# An antibody Fv against a DUF1905 domain

An aspartate on a short loop between two strands sits where the antibody's heavy and light chains meet the target, a DUF1905 domain-containing protein from Erysipelotrichales. Every structure and outcome here is a prediction, with no measured affinity behind it.

Target: MIYTFTENLYRQGNRYFIRIPFNVWETCNQKGMLPVRVTVEDTVFECKLISKGAGTYFIPVSKAVVQQLNSEVSYLFRLKSSVN

Starting Fv: VH: QVQLTESGPGLVAPSQSLSITCTVSGFSLTRYNVHWVRQPPGKGLEWLVVIYRGDTANYNSALKSRLSISKDNSKSQVFLKMNSLQTDDTAMYYCARKQRNNYWGQGTTLTVSS VL: DIELTQSPATLSVTPGDSVSLSCRASQSVGDVLHWYQQKSHESPRLLIKYESILESGIPSRFSGSGSGTDFTLSINSVETEDFGMYFCQQIGIGSHTFGGGTKLEIK

In silico complex, binder last:
Amino acid sequence: MIYTFTENLYRQGNRYFIRIPFNVWETCNQKGMLPVRVTVEDTVFECKLISKGAGTYFIPVSKAVVQQLNSEVSYLFRLKSSVN
Amino acid sequence: QVQLTESGPGLVAPSQSLSITCTVSGFSLTRYNVHWVRQPPGKGLEWLVVIYRGDTANYNSALKSRLSISKDNSKSQVFLKMNSLQTDDTAMYYCARKQRNNYWGQGTTLTVSS
Amino acid sequence: DIELTQSPATLSVTPGDSVSLSCRASQSVGDVLHWYQQKSHESPRLLIKYESILESGIPSRFSGSGSGTDFTLSINSVETEDFGMYFCQQIGIGSHTFGGGTKLEIK
């Protein structure tokens, strides 16, 4: 299952995040720790989503990945499970 | 108006090095990544390398030992070097800015011949 | 090292025909696959990004589909300006690979 959305890249301190704009529990029928594969521009990376409870999740983005992205306000993200 | 223009030596002998320059205008190298792609005559495209706005690079693994890339942000120039040239390095060499209005230069021909 | 195999190598058609061009990967690409057109003596031009998203300014007769290892570019009612080479490109962690291309030519 691939989820596509456009969101801003947010910075808080030295960390970068994207809020997933839908409830992951309801839309994906998934809970807990979620390993994912993320695509943005021509960059692909893997991470574990950060849960904030009640189905709200964030994508953590490393500074190294941010430095590979063209300077934009918002980005098209594609998200899928990284489990084989 | 975004433009990319490649310039290079045209003809080089085997075992020597290639140096080609991509000169860009209409955008800043501090904001956008630049790619190099080559195309042998009558053949397909081969991605070589990207230099990111943050000054790091990612190389085609098959060519990594022979490639290096650098840039001068203030001169709007990207420099590609390839060592140990052989005749099968003969190709058209393109630089490109991908993502958000994909832009390509017109290419520069390299011929590697004795 | 992911290889992309495009088929057929050459496709001869009459304007007005509808066609499908195949791109097959040696292993799962995920879902980052782009399609380019290259006309004779021109630089490549992006048509489809991320398997199925039409690039701005590209006619709607072009469409893309597929996932995993099998991807398709479709042209509904080929026009004379569509003749040329078509390349797929995959993007993965640390990799950027083009297929060998399909030549679309007039019958």

Numbering is sequential along each chain, and residues without a chain label are the target's. Each step is compared with the incumbent, the best design so far.

## The strands and the central aspartate

Light-chain V32 rests against T39. What does V32D do? The variant is expected to be a stronger binder and becomes the incumbent. The aspartate keeps that packing, hydrogen-bonds to T39 and forms a salt bridge with K80. An acid probably suits this polar, basic patch better than valine.

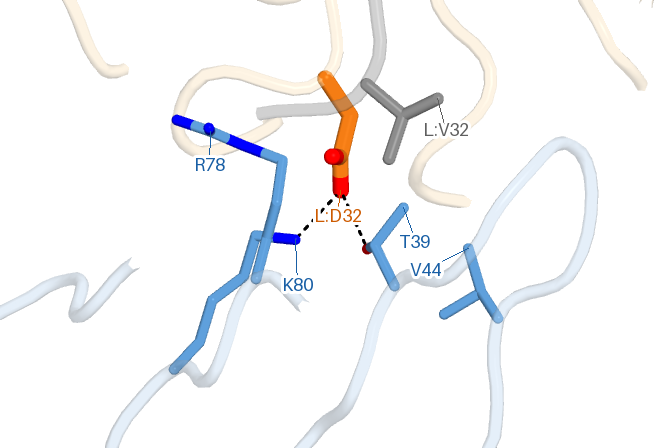
Light-chain V32D near T39 and K80, with the old side chain gray, the new one orange and target residues blue. The close-ups each come from a single predicted structure, whose polar contacts are dashed; the text goes by what most predictions agree on, which may be fewer bonds.

Light-chain I91 packs against D42, while light-chain I93 grazes R37. What about I91T/I93S? Predicted binding hardly moves, so the incumbent stays. The threonine only brushes V44 and the serine R37, suggesting that this design tolerates smaller, polar side chains here.

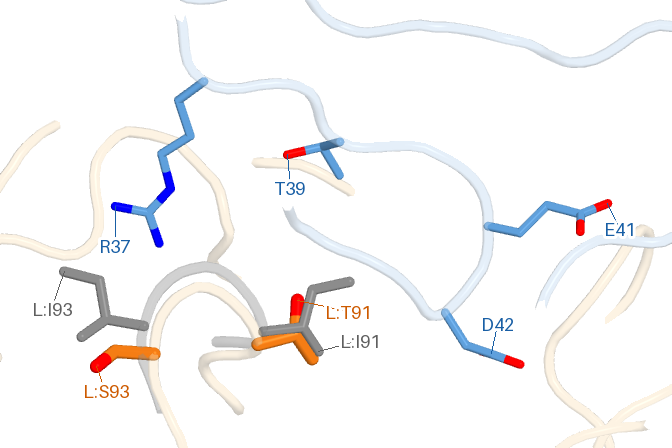
Light-chain I91T/I93S with R37, T39, E41 and D42.

## The helix end and neighbouring loops

Heavy-chain R53 hydrogen-bonds to the backbone of V66 and L69. Light-chain Y50 bonds to the E41 backbone and lies against T39 and R78. How does heavy-chain R53V with light-chain Y50H fare? We expect a comparable binder and keep the incumbent. The valine packs on L69 and the histidine on R78, without those bonds. A new salt bridge from light-chain D32 to R37 may compensate.

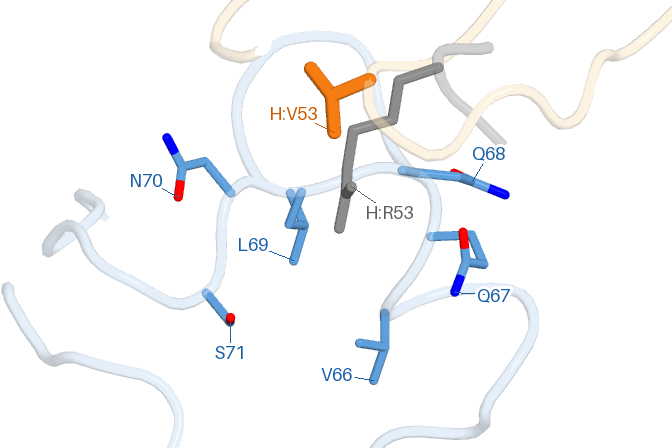
Heavy-chain R53V beside V66 through S71.

Heavy-chain N33 hydrogen-bonds to D42 and the Q68 backbone, heavy-chain Y52 leans on Q68, and light-chain Y50 still bonds to E41. What follows from heavy-chain N33Y/Y52L with light-chain Y50F? This is expected to be a much weaker binder and is dropped. It cannot be placed reliably on the target. A ring crowding the asparagine's spot is one possible cause among the three edits.

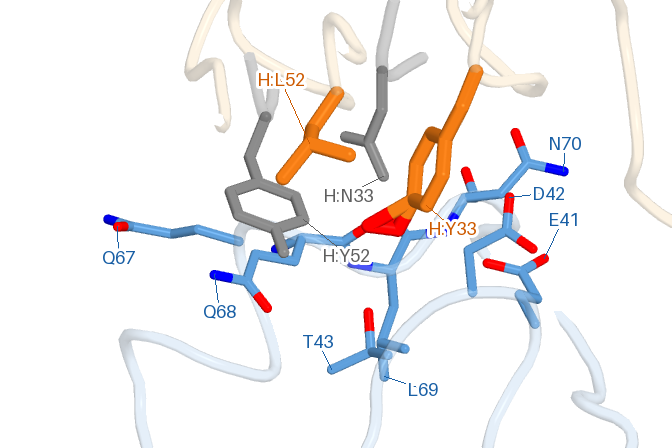
Heavy-chain N33Y/Y52L with D42, Q68 and neighbouring target residues.

Heavy-chain R53 holds the helix end, light-chain I91 touches D42, and the backbone of light-chain G92 bonds to R37. Where does heavy-chain R53P with light-chain I91L/G92H lead? A far weaker binder is expected, and we discard it. No dependable arrangement emerges. Adding proline or removing glycine could distort a loop, but neither is tested alone.

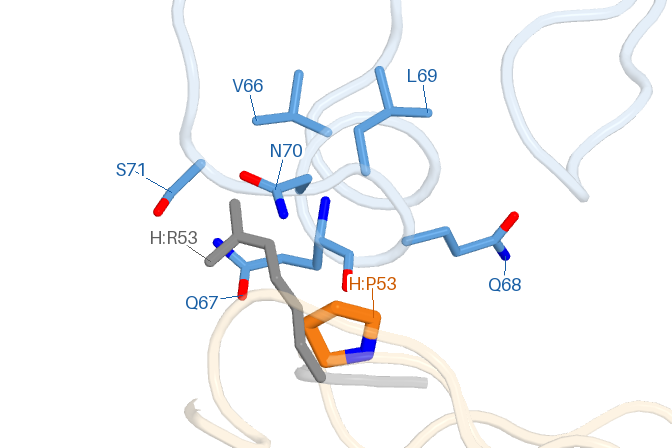
Heavy-chain R53P, laid onto the earlier design's pose, beside V66 through S71.

## The basic patch and Q68

Light-chain D31 touches I2 and pairs with R78. What does the extra methylene of D31E do? The variant is expected to be a weaker binder, so the aspartate stays. Glutamate makes the same contacts, while heavy-chain R100 switches its salt bridge from E72 to E41. The local contacts do not explain the decline.

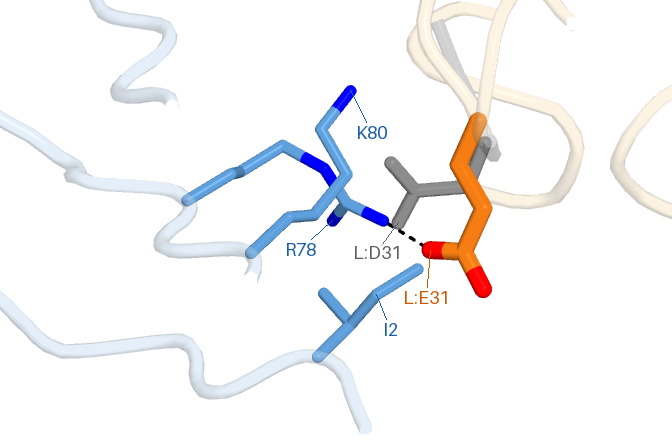
Light-chain D31E with I2, R78 and K80.

Heavy-chain Y52 packs against Q68, and light-chain I53 skims R78. What comes of heavy-chain Y52H with light-chain I53T? We expect a stronger binder, and both edits enter the incumbent. Histidine keeps the Q68 contact, while threonine has no lasting partner. Heavy-chain T56 now meets Q67, and heavy-chain R100 gains a salt bridge to E41 and a bond to the S74 backbone. The smaller ring may allow a closer fit, though either edit could be responsible.

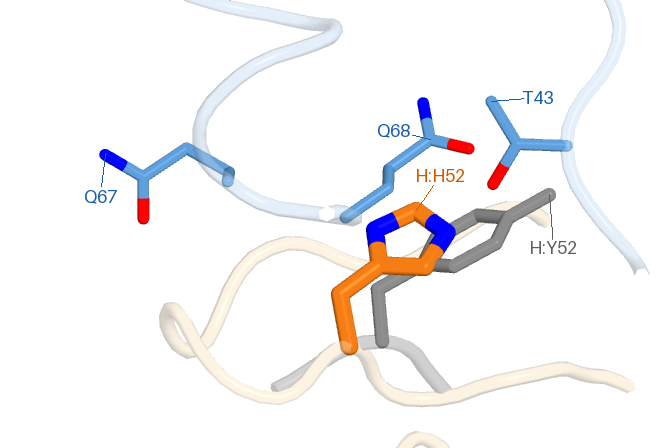
Heavy-chain Y52H with T43, Q67 and Q68.

## From R37 to the acidic loops

Heavy-chain V50 has no regular target contact, light-chain G92 brushes R37 and V44, and light-chain I93 brushes R37. What about heavy-chain V50N with light-chain G92D/I93Q? The result is expected to be a much weaker binder and is set aside. The new aspartate pairs with R37, but neither amide finds a steady partner, and heavy-chain H35 stops packing against D42. Disturbed loop shape may outweigh the salt bridge.

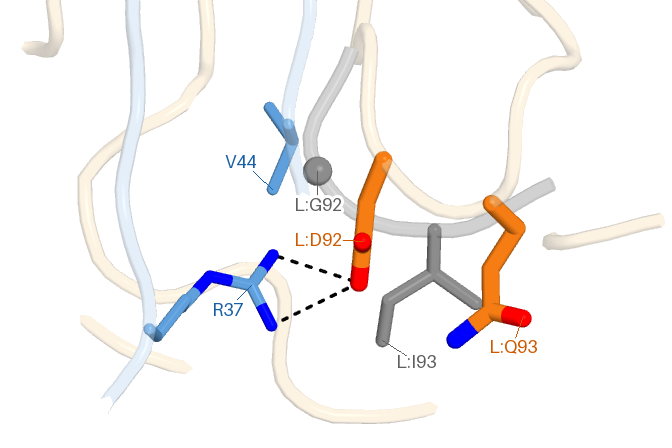
Light-chain G92D/I93Q with R37 and V44.

In the heavy chain, R31 pairs with E72, G54 bonds backbone to backbone with Q67, and Q99 lies against E41 and D42. How does R31T/G54T/Q99R compare? A far weaker binder is expected, so the incumbent stands. The threonines contact S71 and Q67, and the arginine bridges to E41 and E72. However, the antibody shifts, and heavy-chain N33 and H35 lose their hydrogen bonds to D42, plausibly the greater cost.

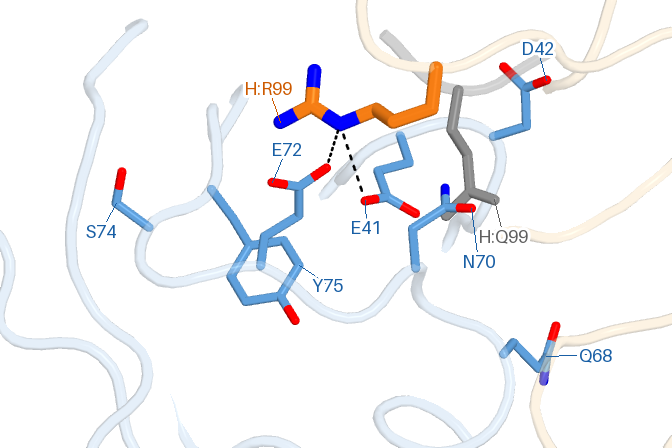
Heavy-chain Q99R with E41, D42, N70 and E72.

## Around L69 and D42

Heavy-chain R53 bonds to the V66 and L69 backbone, and light-chain I93 grazes R37. What do heavy-chain R53K and light-chain I93V change? This is expected to be a weaker binder and is not kept. Valine still grazes R37, while lysine bonds to L69 and S71 but misses V66. Arginine's broader tip may fit better, although the earlier valine at heavy-chain position 53 argues against those bonds being essential.

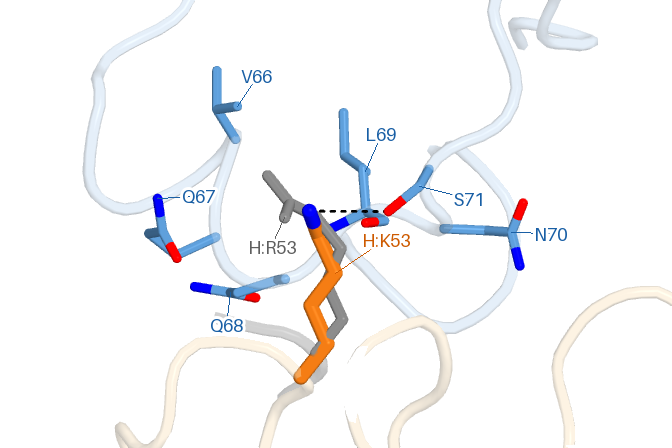
Heavy-chain R53K beside V66 through S71.

With heavy-chain R53 at the helix end and heavy-chain R100 bonded to E41 and S74, what happens on making R53L/R100G? We expect a weaker binder and retain both arginines. Leucine only packs along Q67 to L69, and glycine keeps just the backbone bond to E41. Losing polar contacts at both sites probably contributes.

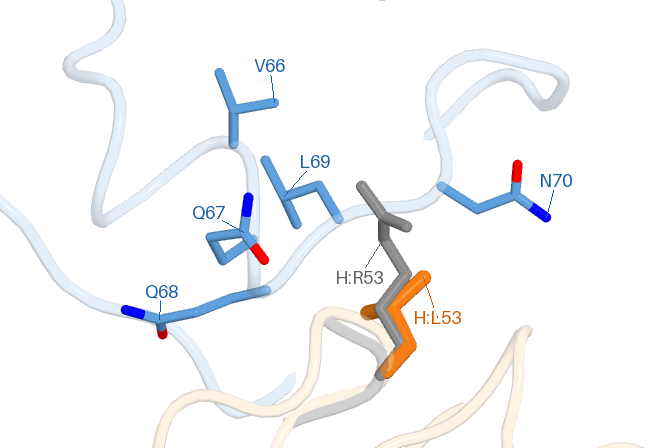
Heavy-chain R53L beside V66 through N70.

Light-chain I91 now packs against both D42 and V44. What does I91V, one carbon shorter, do? It is expected to be a much weaker binder, so isoleucine stays. Valine leaves D42 and scarcely reaches V44. Lost packing may matter, but it cannot be the whole story, since threonine was tolerated in an earlier design alongside light-chain I93S.

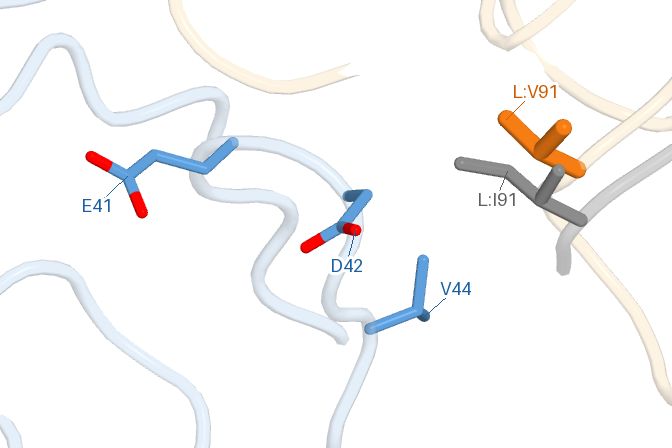
Light-chain I91V with E41, D42 and V44.

## The first loop of each chain

In the light chain, G30 brushes R37, D31 touches I2 and pairs with R78 and K80, and G94 has no steady contact. What do we make of G30W/D31E/G94K? A stronger binder is expected, and all three edits join the incumbent. Tryptophan lies against R37 and K80, glutamate keeps I2 and R78, and lysine finds no regular partner. Light-chain D32 and I91 also gain bonds to R37. Aromatic rings suit long, positively charged side chains, and D31E alone was unfavorable earlier, so tryptophan is the likeliest contributor, though it is not isolated.

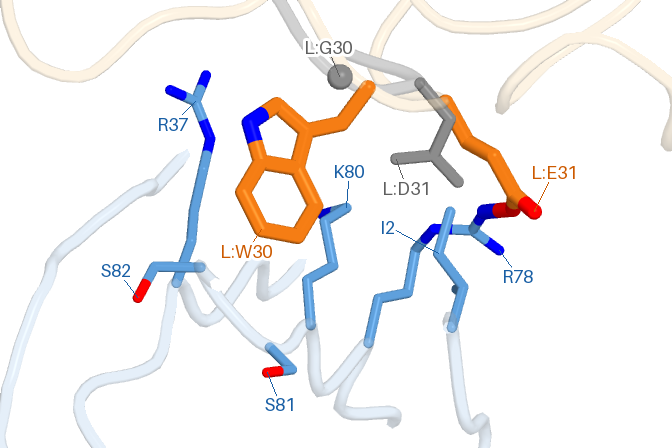
Light-chain G30W/D31E with I2, R37, R78 and K80.

Heavy-chain N33 and H35 both hydrogen-bond to D42, and the asparagine also reaches the Q68 backbone. What does N33D/H35F bring? This is expected to be a far weaker binder and is dropped. Neither replacement keeps steady contact with the target. The likely reason is that D42 loses both donors and faces a like charge.

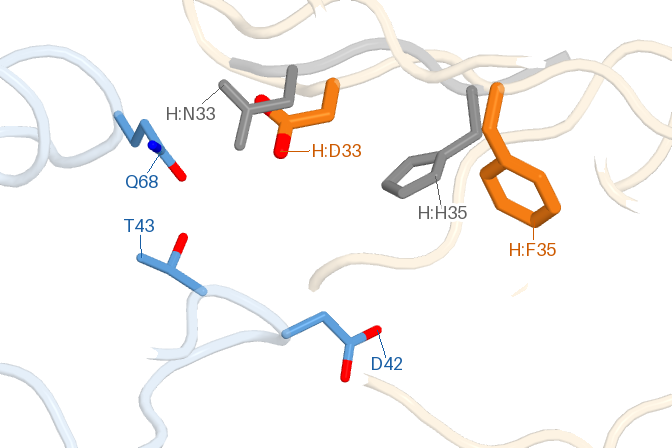
Heavy-chain N33D/H35F with D42, T43 and Q68.

Heavy-chain Y32 rests on N70, and light-chain Y50 bonds to the E41 backbone and touches R78. How does heavy-chain Y32N with light-chain Y50F turn out? We expect about an equal binder, leaving the incumbent in place. Asparagine loses N70, while phenylalanine packs against T39, E41 and R78. Added packing may offset the missing hydroxyl.

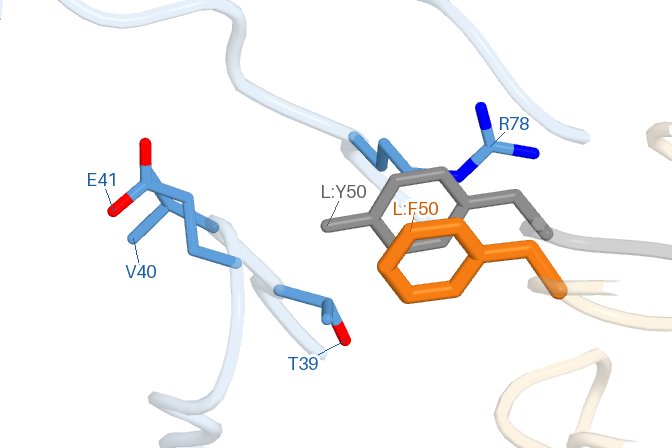
Light-chain Y50F with T39, V40, E41 and R78.

## What this target wants

The best design carries heavy-chain Y52H and light-chain G30W/D31E/V32D/I53T/G94K. It has a confidently modelled interface and is expected to be a much stronger binder than the start.

Final Fv: VH: QVQLTESGPGLVAPSQSLSITCTVSGFSLTRYNVHWVRQPPGKGLEWLVVIHRGDTANYNSALKSRLSISKDNSKSQVFLKMNSLQTDDTAMYYCARKQRNNYWGQGTTLTVSS VL: DIELTQSPATLSVTPGDSVSLSCRASQSVWEDLHWYQQKSHESPRLLIKYESTLESGIPSRFSGSGSGTDFTLSINSVETEDFGMYFCQQIGIKSHTFGGGTKLEIK

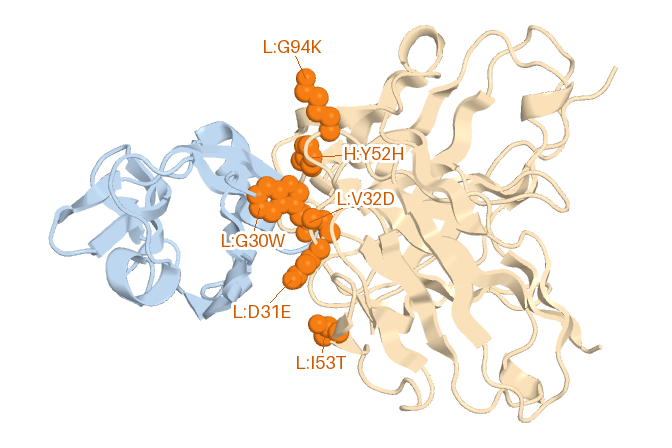
The final complex, with the target pale blue, the binder pale orange and side chains that differ from the start as orange spheres.

The predictions favor hydrogen-bond donors around D42, supplied by heavy-chain N33 and H35, with light-chain I91 packed alongside. At the basic patch of R37, R78 and K80, they favor an acid at light-chain position 32 and probably a large aromatic at 30. Heavy-chain H52 against Q68, heavy-chain R53 at the helix end and heavy-chain R100 between E41 and E72 complete the favored arrangement. Heavy-chain position 32 and light-chain position 50 appear more forgiving.

They argue against acidic or bulky replacements for the donors to D42, against valine at light-chain position 91, and against adding salt bridges at the expense of the contacts around that central aspartate.